# Shaping a nanobody against a Streptomyces YCII-related protein

The nanobody covers a helix of its target, a YCII-related domain-containing protein from Streptomyces, together with a neighbouring strand and nearby loops. This surface mixes nonpolar side chains with charged groups and exposed backbone.

Target sequence: MYLVHARLRAPTGQQLPSHTAGFVCCQARDAECLEHVSVHESGDDWVLGLFFTTPTLAEAERNASRLCVRALQAPGPLRGWELIGSGAALIDAPWDVWDS

Starting nanobody: QVQLVETGGGLVQAGGSLRLSCVASGGTSSIGYVGWFRQAPGKERDFVAGIVWSDGTTYYQDSVKGRFTISRDNAKNTVYLQMNSLKPEDTAVYYCKAVFLYGGYSVTAKFVWGRGTLVTVSS

Predicted complex (target, then binder):
């Protein structure tokens, strides 16, 4: 399991709606292998934790980018928000390694 | 485990109406968001409409706005999609997707799909 962080910025100081994790999960496609989403505030921005069961990190990062772009473009709580960046901050040690 | 069952699909003439139902059973107290999606032959599954479980906030794809209405019935654990002014391009298998929210400070969201219901709009 790979963790990818996606940093989001509000257009005008808006707070992220509480249903955003549910919305992002709703936008995910089966082939993207999204397992779950976490959300937390970081400074003036918001960070999504996107958990993937893809075979490689590169696939997880690609899926995270595609999912975020789709979620930002879809009718929903992220319309008008900006993706600042995404990347695997924690991923030299995948989830399975930590469990063993 | 939560299960979703879609009903209400069928054949309808262009300009007609259908009402789809998505009935959730098992463990439904953690539902956070329900969305309707559709898949035409040879295409990817596309978002149609969604509803926030807690406050009833709704979202619609631009192509269905003003024609489709998503709603829920609290007593029946059911989400509806009222489809009016149907067009042949609305022909697809319609799926509901329920997203479940868990945890306190860090929200963990998981989801389940229904099996789908076919809508055919003839000209």
């Amino acid at each position: 399991m790979y963790l990818v962080h996606a940093r989001l910025r509000a257009p005008t100081g808006q707070q992220l709606p509480s249903h955003t994790a549910g919305f992002v999960c709703c936008q995910a496609r089966d082939a993207e292998c999204l397992e779950h989403v976490s959300v937390h505030e970081s400074g003036d921005d918001w960070v999504l934790g996107l958990f993937f069961t893809t075979p490689t990190l590169a696939e997880a990062e690609r899926n995270a980018s595609r999912l975020c772009v789709r979620a930002l473009q879809a009718p929903g709580p992220l319309r008008g928000w900006e993706l600042i960046g995404s990347g695997a901050a924690l991923i030299d040690a995948p989830w399975d390694v930590w469990d063993s | 485990q939560v299960q979703l069952v879609e009903t209400g699909g069928g054949l309808v003439q262009a300009g007609g109406s259908l009402r789809l139902s998505c009935v959730a059973s098992g463990g439904t107290s953690s539902i956070g968001y329900v969305g309707w999606f559709r898949q035409a032959p040879g295409k990817e599954r596309d978002f149609v409409a969604g509803i926030v479980w807690s406050d009833g906030t709704t979202y619609y794809q631009d192509s269905v706005k003003g024609r489709f209405t998503i709603s829920r019935d609290n007593a029946k654990n059911t989400v509806y999609l009222q489809m009016n002014s149907l067009k042949p391009e609305d022909t697809a298998v319609y799926y509901c997707k329920a997203v479940f929210l868990y945890g306190g400070y860090s929200v963990t969201a998981k989801f389940v799909w229904g099996r789908g219901t076919l809508v055919t709009v003839s000209s």

All structures and effects on binding here are computed rather than measured, and they may be mistaken. Numbering is sequential along each chain, and residues belong to the nanobody unless marked as the target's. Each variant is compared with its parent, the best design so far.

## 1. What does Ser106→Asp do?

Result: Predicted binding is unchanged. This CDR3 serine only grazes target Ser38 and Val39. Aspartate rests against target Ser38, and Ala109 picks up target Leu34, but there is no net benefit, so the parent stays.

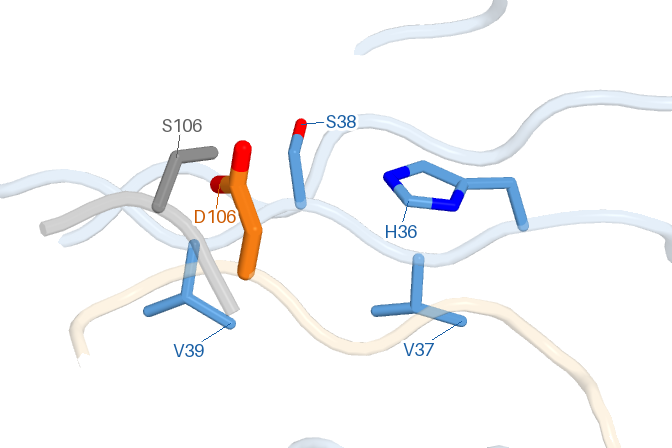
Ser106→Asp is shown with the old side chain in gray, the new one in orange and target His36, Val37, Ser38 and Val39 in blue. Here and below, any dashes link polar atoms that lie close in one sampled model; the text counts only contacts that most of the models share.

## 2. How does Tyr59→Arg + Val107→Met fare?

Result: The pair is predicted to destabilize the complex severely. In the parent, Tyr59 of CDR2 hydrogen-bonds to target His19 and lies against the target's Pro75–Gly76–Pro77 loop, while Val107 of CDR3 touches target Ala21. The variant cannot be placed reliably, and either replacement could be responsible.

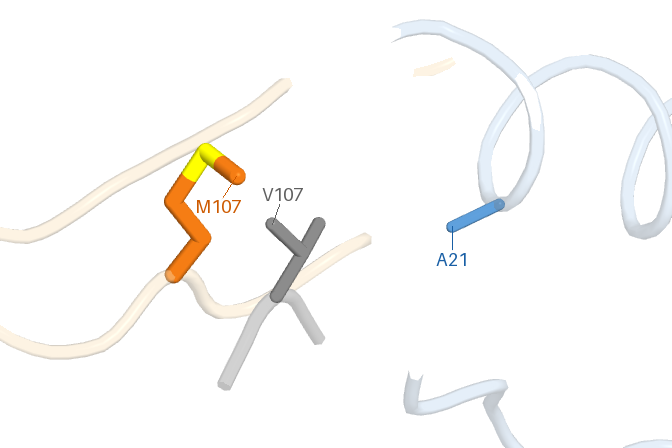
Val107→Met is shown near target Ala21, with the variant laid onto the parent's pose.

## 3. What follows from Tyr33→Phe + Tyr59→Ala + Tyr105→Gly?

Result: Predicted binding is greatly reduced. Tyr33 of CDR1, which covers target Gly22, Phe23 and Cys26, loses only its hydroxyl, whereas positions 59 and 105 lose whole rings. Lost packing is a plausible cause, but no dependable arrangement emerges to confirm it.

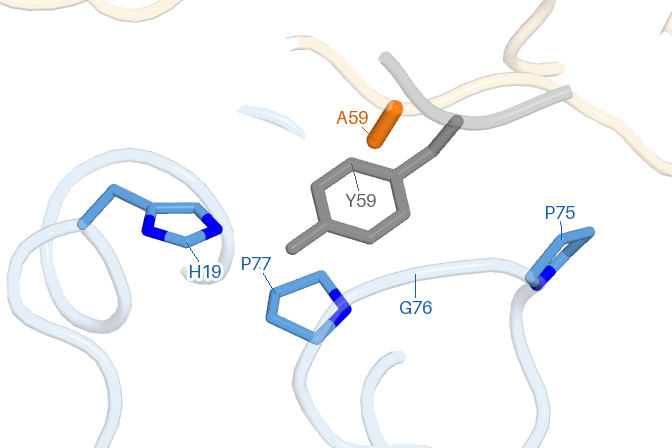
Tyr59→Ala is shown with target His19, Pro75, Gly76 and Pro77.

## 4. What is the effect of Tyr59→Thr + Leu101→Asn?

Result: The pair is predicted to be harmless, though it is not kept. Threonine packs only against target Gly76, and Asn101 in CDR3 has no lasting contact. Tyr102 gains target Phe23 as Tyr33 loses it, so gains and losses may cancel.

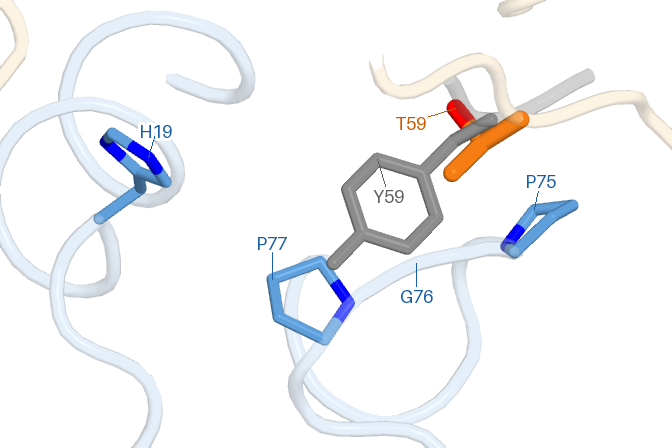
Tyr59→Thr appears beside target His19, Pro75, Gly76 and Pro77.

## 5. What happens with Gly35→Arg + Tyr59→Asp?

Result: The modelled interaction gets weaker, and the variant's placement is uncertain. Gly35 of CDR1 sits close to target Cys26, where arginine may not fit. Aspartate also brings charge toward a largely nonpolar loop, and the two effects cannot be separated.

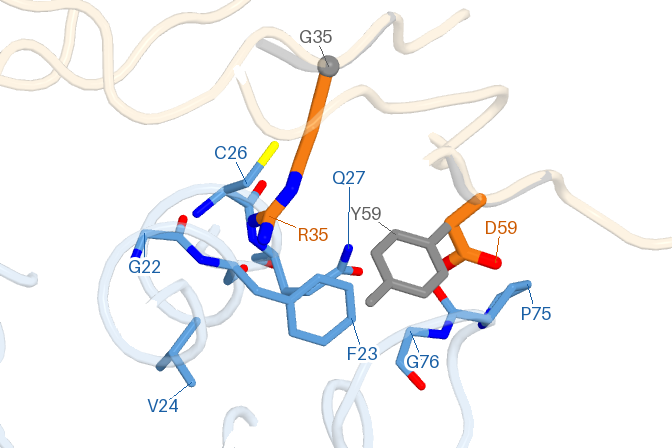
Gly35→Arg + Tyr59→Asp is laid onto the parent's pose near target Phe23, Cys26, Pro75 and Gly76.

## 6. What does Tyr33→Ser + Leu101→Val do?

Result: It is predicted to impair binding. Serine only brushes the target helix that tyrosine covers, and Val101 makes no stable contact. Reduced coverage of the helix is a likely cause, although neither replacement is tested alone.

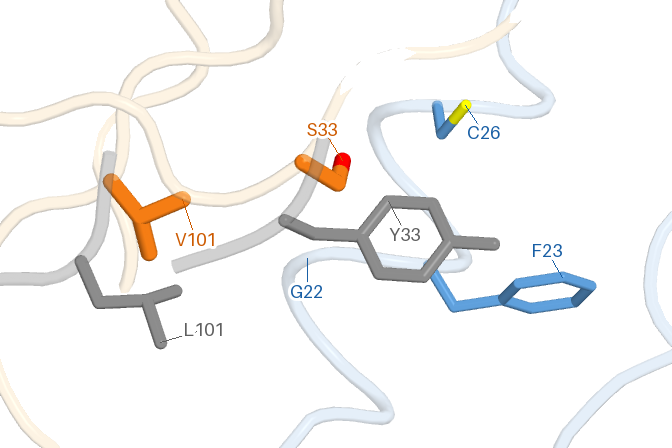
Tyr33→Ser + Leu101→Val is shown with target Gly22, Phe23 and Cys26.

## 7. How does Tyr59→Ser fare?

Result: Predicted binding is reduced. Serine loses the hydrogen bond and packing with target His19 and scarcely reaches target Pro75 and Gly76. This single replacement suggests that the tyrosine side chain does useful work.

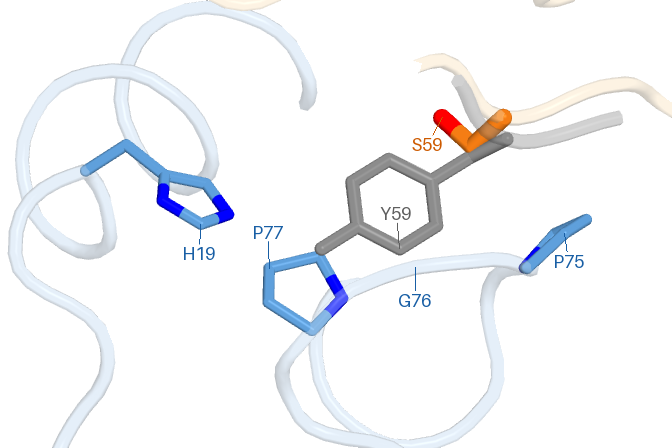
Tyr59→Ser is drawn with target His19, Pro75, Gly76 and Pro77.

## 8. What follows from Tyr33→Asp + Val99→Leu + Ser106→Gly?

Result: The combination is predicted to be very harmful. Tyr33 and CDR3's Val99 both cover target Gly22 and Cys26 in the parent. A charge or a longer side chain may suit this snug patch poorly, but without a trustworthy structure the cause stays open.

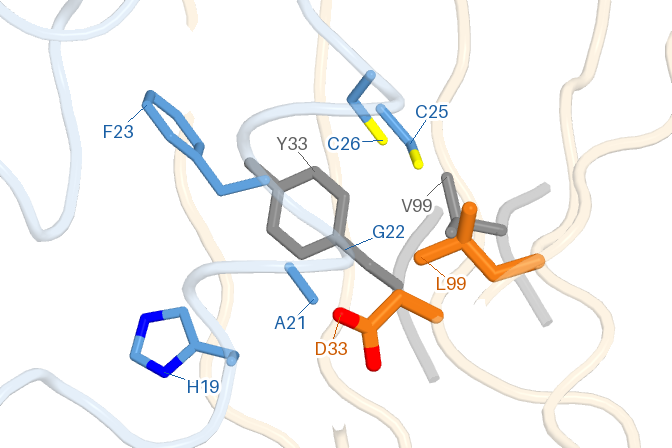
Tyr33→Asp + Val99→Leu is shown with target Gly22, Phe23, Cys25 and Cys26.

## 9. What about Tyr59→His?

Result: Predicted binding is unchanged, and the parent stays. Histidine gives up target His19 but still lies along target Pro75, Gly76 and Pro77. With threonine tolerated in a pair and serine harmful, some packing against this loop seems to matter more than the hydrogen bond.

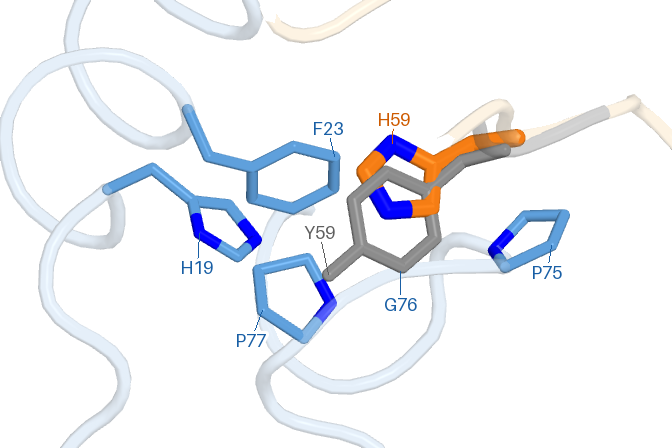
Tyr59→His is shown with target His19, Phe23, Pro75, Gly76 and Pro77.

## 10. What happens with Val99→Thr + Thr108→His?

Result: The modelled interaction is about as strong as before, and the pair is not kept. Thr99 holds target Gly22 but lets go of Cys25 and Cys26, and Tyr59 stops packing against target His19. His108 in CDR3 reaches target Ser38, which may compensate.

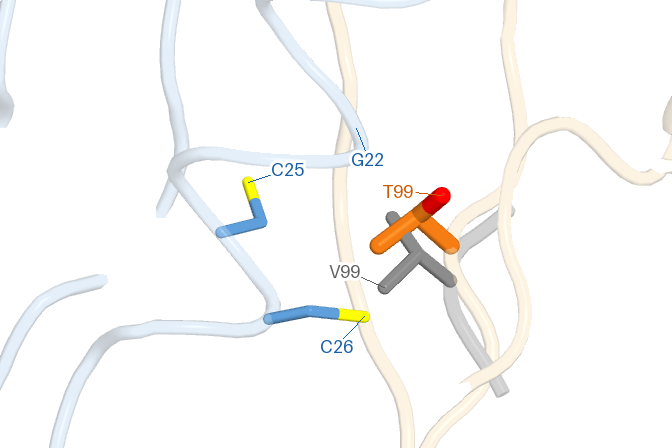
Val99→Thr appears beside target Gly22, Cys25 and Cys26.

## 11. What is the effect of Gly35→Leu?

Result: It is predicted to destabilize the complex greatly, and no reliable binding position is found. Glycine lightly touches target Cys26. Since the arginine variant also suffers, there is probably little room for a large side chain here.

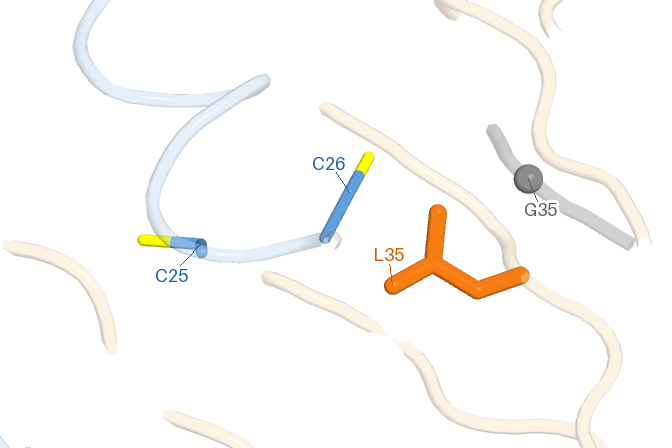
Gly35→Leu is drawn with target Cys25 and Cys26.

## 12. How does Leu101→Glu fare?

Result: Predicted binding is improved, and this variant becomes the parent. Like leucine, glutamate merely skims target Gly22. Elsewhere, Ala109 gains target Leu34 and Tyr59 loses its packing with target His19. These contacts do not clearly explain the gain.

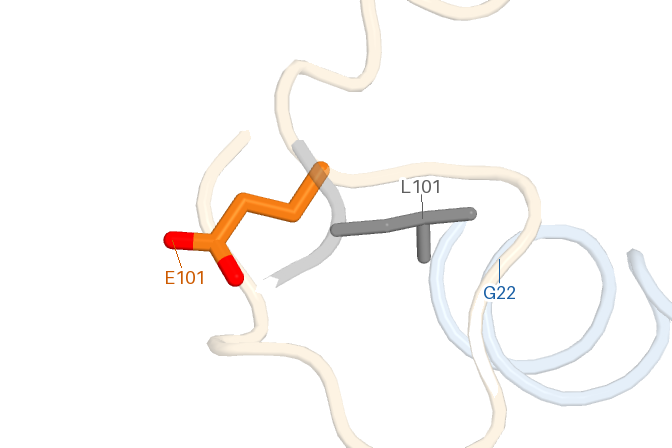
Leu101→Glu is shown beside target Gly22.

## 13. What does Gly104→Leu do?

Result: It is predicted to impair binding. This CDR3 glycine hardly meets target Ser18 and Ala21, whereas leucine presses against Ser18. Val99 and Glu101 gain target Gly22, but Tyr102 leaves target His19 and Gly22, and framework Asp62 loses its salt bridge to target Arg79. The losses may outweigh the new packing.

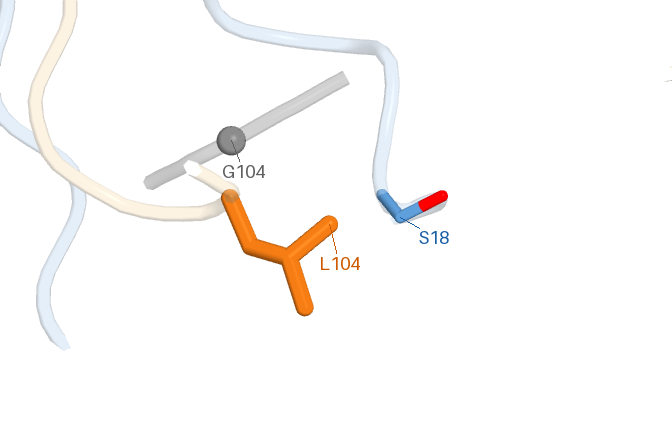
Gly104→Leu appears with target Ser18.

## 14. What about Gly104→Phe?

Result: It is predicted to be harmless, and the parent stays. The ring reaches target Leu16, Pro17, Ser18 and Trp46. Tyr59 regains target His19, while Tyr105 loses target Val39. Broader packing than leucine's may just repay the cost of replacing a flexible glycine.

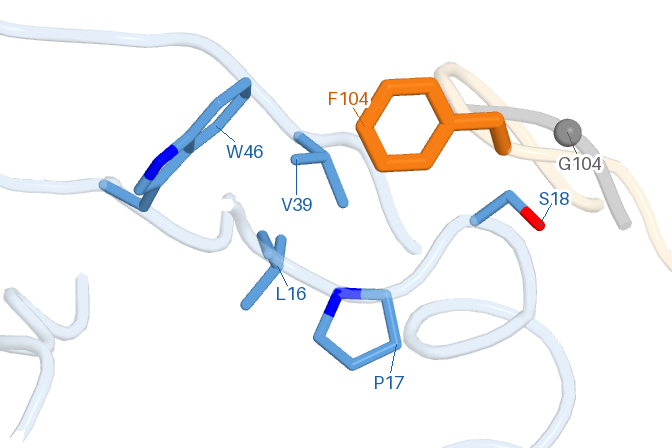
Gly104→Phe is shown with target Leu16, Pro17, Ser18, Val39 and Trp46.

## 15. What is the effect of Tyr59→Thr + Gly103→Lys?

Result: The modelled interaction gets much weaker. Thr59 retains only target Pro75, and Lys103 in CDR3 finds no lasting partner. The nanobody shifts, gaining a salt bridge from Arg45 to target Asp30 but losing Asp62's bridge to target Arg79 and Lys97's hydrogen bond to target Cys26. Threonine is tolerated in variant 4, so the lysine or the different residue at 101 may make the difference.

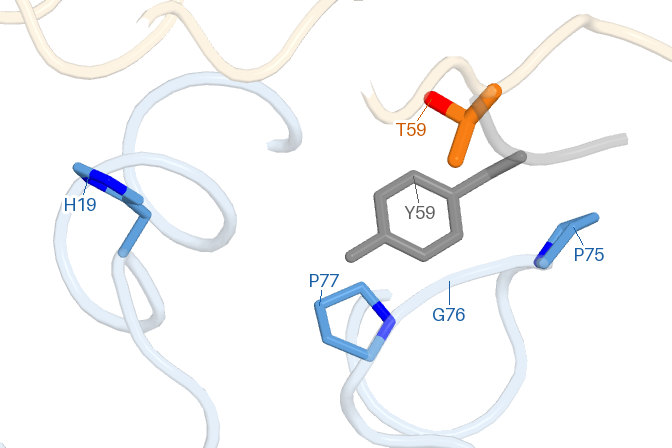
Tyr59→Thr is drawn with target His19, Pro75, Gly76 and Pro77.

## 16. What happens with Tyr59→Arg + Ser106→Ala + Ala109→Pro?

Result: Predicted binding is sharply reduced, with no dependable placement. In the parent, Ser106 hydrogen-bonds to target His36, and Ala109 pairs its backbone with that of target Glu35. Alanine lacks the hydroxyl, proline lacks a backbone NH, and arginine replaces a ring lying on the target's loop. Any of these could contribute.

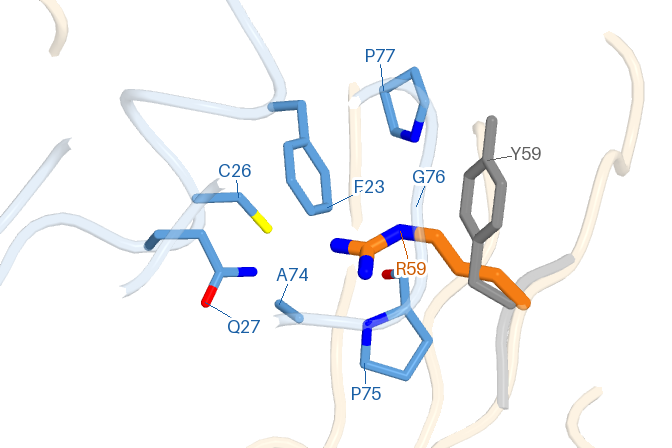
Tyr59→Arg is laid onto the parent's pose near target Phe23, Gln27, Pro75, Gly76 and Pro77.

## 17. What follows from Tyr33→Leu + Gly103→Ser + Thr108→Ser?

Result: The combination is predicted to stabilize the complex, and all three replacements are carried forward. Leucine packs against target Phe23 and Cys26, where the parent's tyrosine reaches only Cys26. Tyr59 also gains target His19 and Phe23. The serines make little contact, so a closer nonpolar fit on the helix is plausible, though no replacement is isolated.

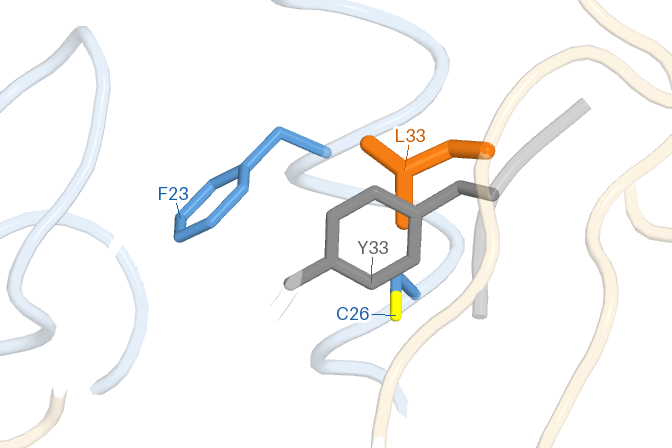
Tyr33→Leu is shown with target Phe23 and Cys26.

## 18. What does Trp53→Leu + Phe111→Tyr do?

Result: The modelled interaction gets stronger, making this the new parent. Phe111 of CDR3 rests against target Asp30, and tyrosine adds a hydroxyl suited to the hydrogen bond that now forms there. Gly104 also gains a backbone hydrogen bond with target Ser18. Position 53 in CDR2 has no persistent contact before or after, but an indirect contribution cannot be excluded.

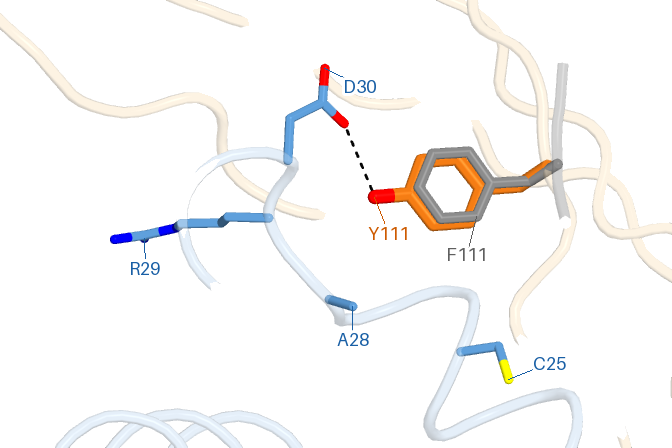
Phe111→Tyr appears with target Cys25, Ala28, Arg29 and Asp30.

## 19. How does Ser106→Leu fare?

Result: Predicted binding is unchanged, and the parent stays. Leucine lies against target Ser38 and Phe51, while Ser108 takes over hydrogen bonding to target His36. Gly104 loses its bond to target Ser18, and Tyr105 its packing with target Val39 and Trp46, apparently an even trade.

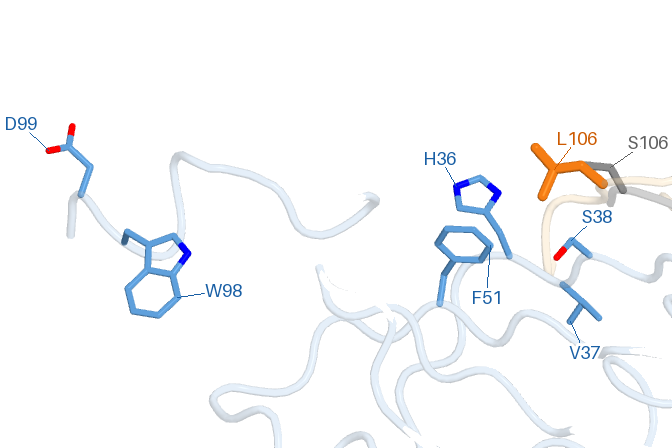
Ser106→Leu is shown with target His36, Val37, Ser38 and Phe51.

## Which design comes out best?

Variant 18 does, carrying Tyr33→Leu + Trp53→Leu + Leu101→Glu + Gly103→Ser + Thr108→Ser + Phe111→Tyr. Its predicted binding is far better than the starting nanobody's, and its interface is modelled with confidence.

Final nanobody: QVQLVETGGGLVQAGGSLRLSCVASGGTSSIGLVGWFRQAPGKERDFVAGIVLSDGTTYYQDSVKGRFTISRDNAKNTVYLQMNSLKPEDTAVYYCKAVFEYSGYSVSAKYVWGRGTLVTVSS

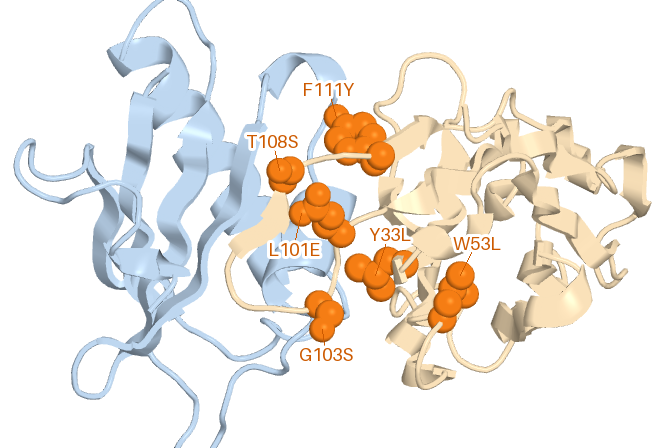
The final complex is shown with the target in pale blue, the nanobody in pale orange and the side chains that differ from the start as orange spheres.

## What does this target want from a binder?

The predictions favor nonpolar cover for the target helix around Phe23 and Cys26, supplied by Leu33, Phe37, Phe47 and Val99, with glycine leaving room at 35. Position 59 should pack against the target's Pro75–Pro77 loop, as tyrosine and histidine both do.

Polar contacts surround this patch. Lys97 hydrogen-bonds to backbone at the end of the helix, and Tyr111 and Trp113 to target Asp30. Glu44 and Asp62 form salt bridges with target Arg29 and Arg79, while Tyr105, Val107 and Ala109 pair their backbones with the target strand. Glutamate is favored at 101 for reasons the contacts do not reveal.

The predictions disfavor bulk at 35, serine at 59 and leucine at 104. Less certainly, because they come with other replacements, small polar residues at 33, charges at 59 and proline at 109 also look best avoided. Extra nonpolar packing at 104 or 106 brings no predicted gain, probably because other contacts are lost in exchange.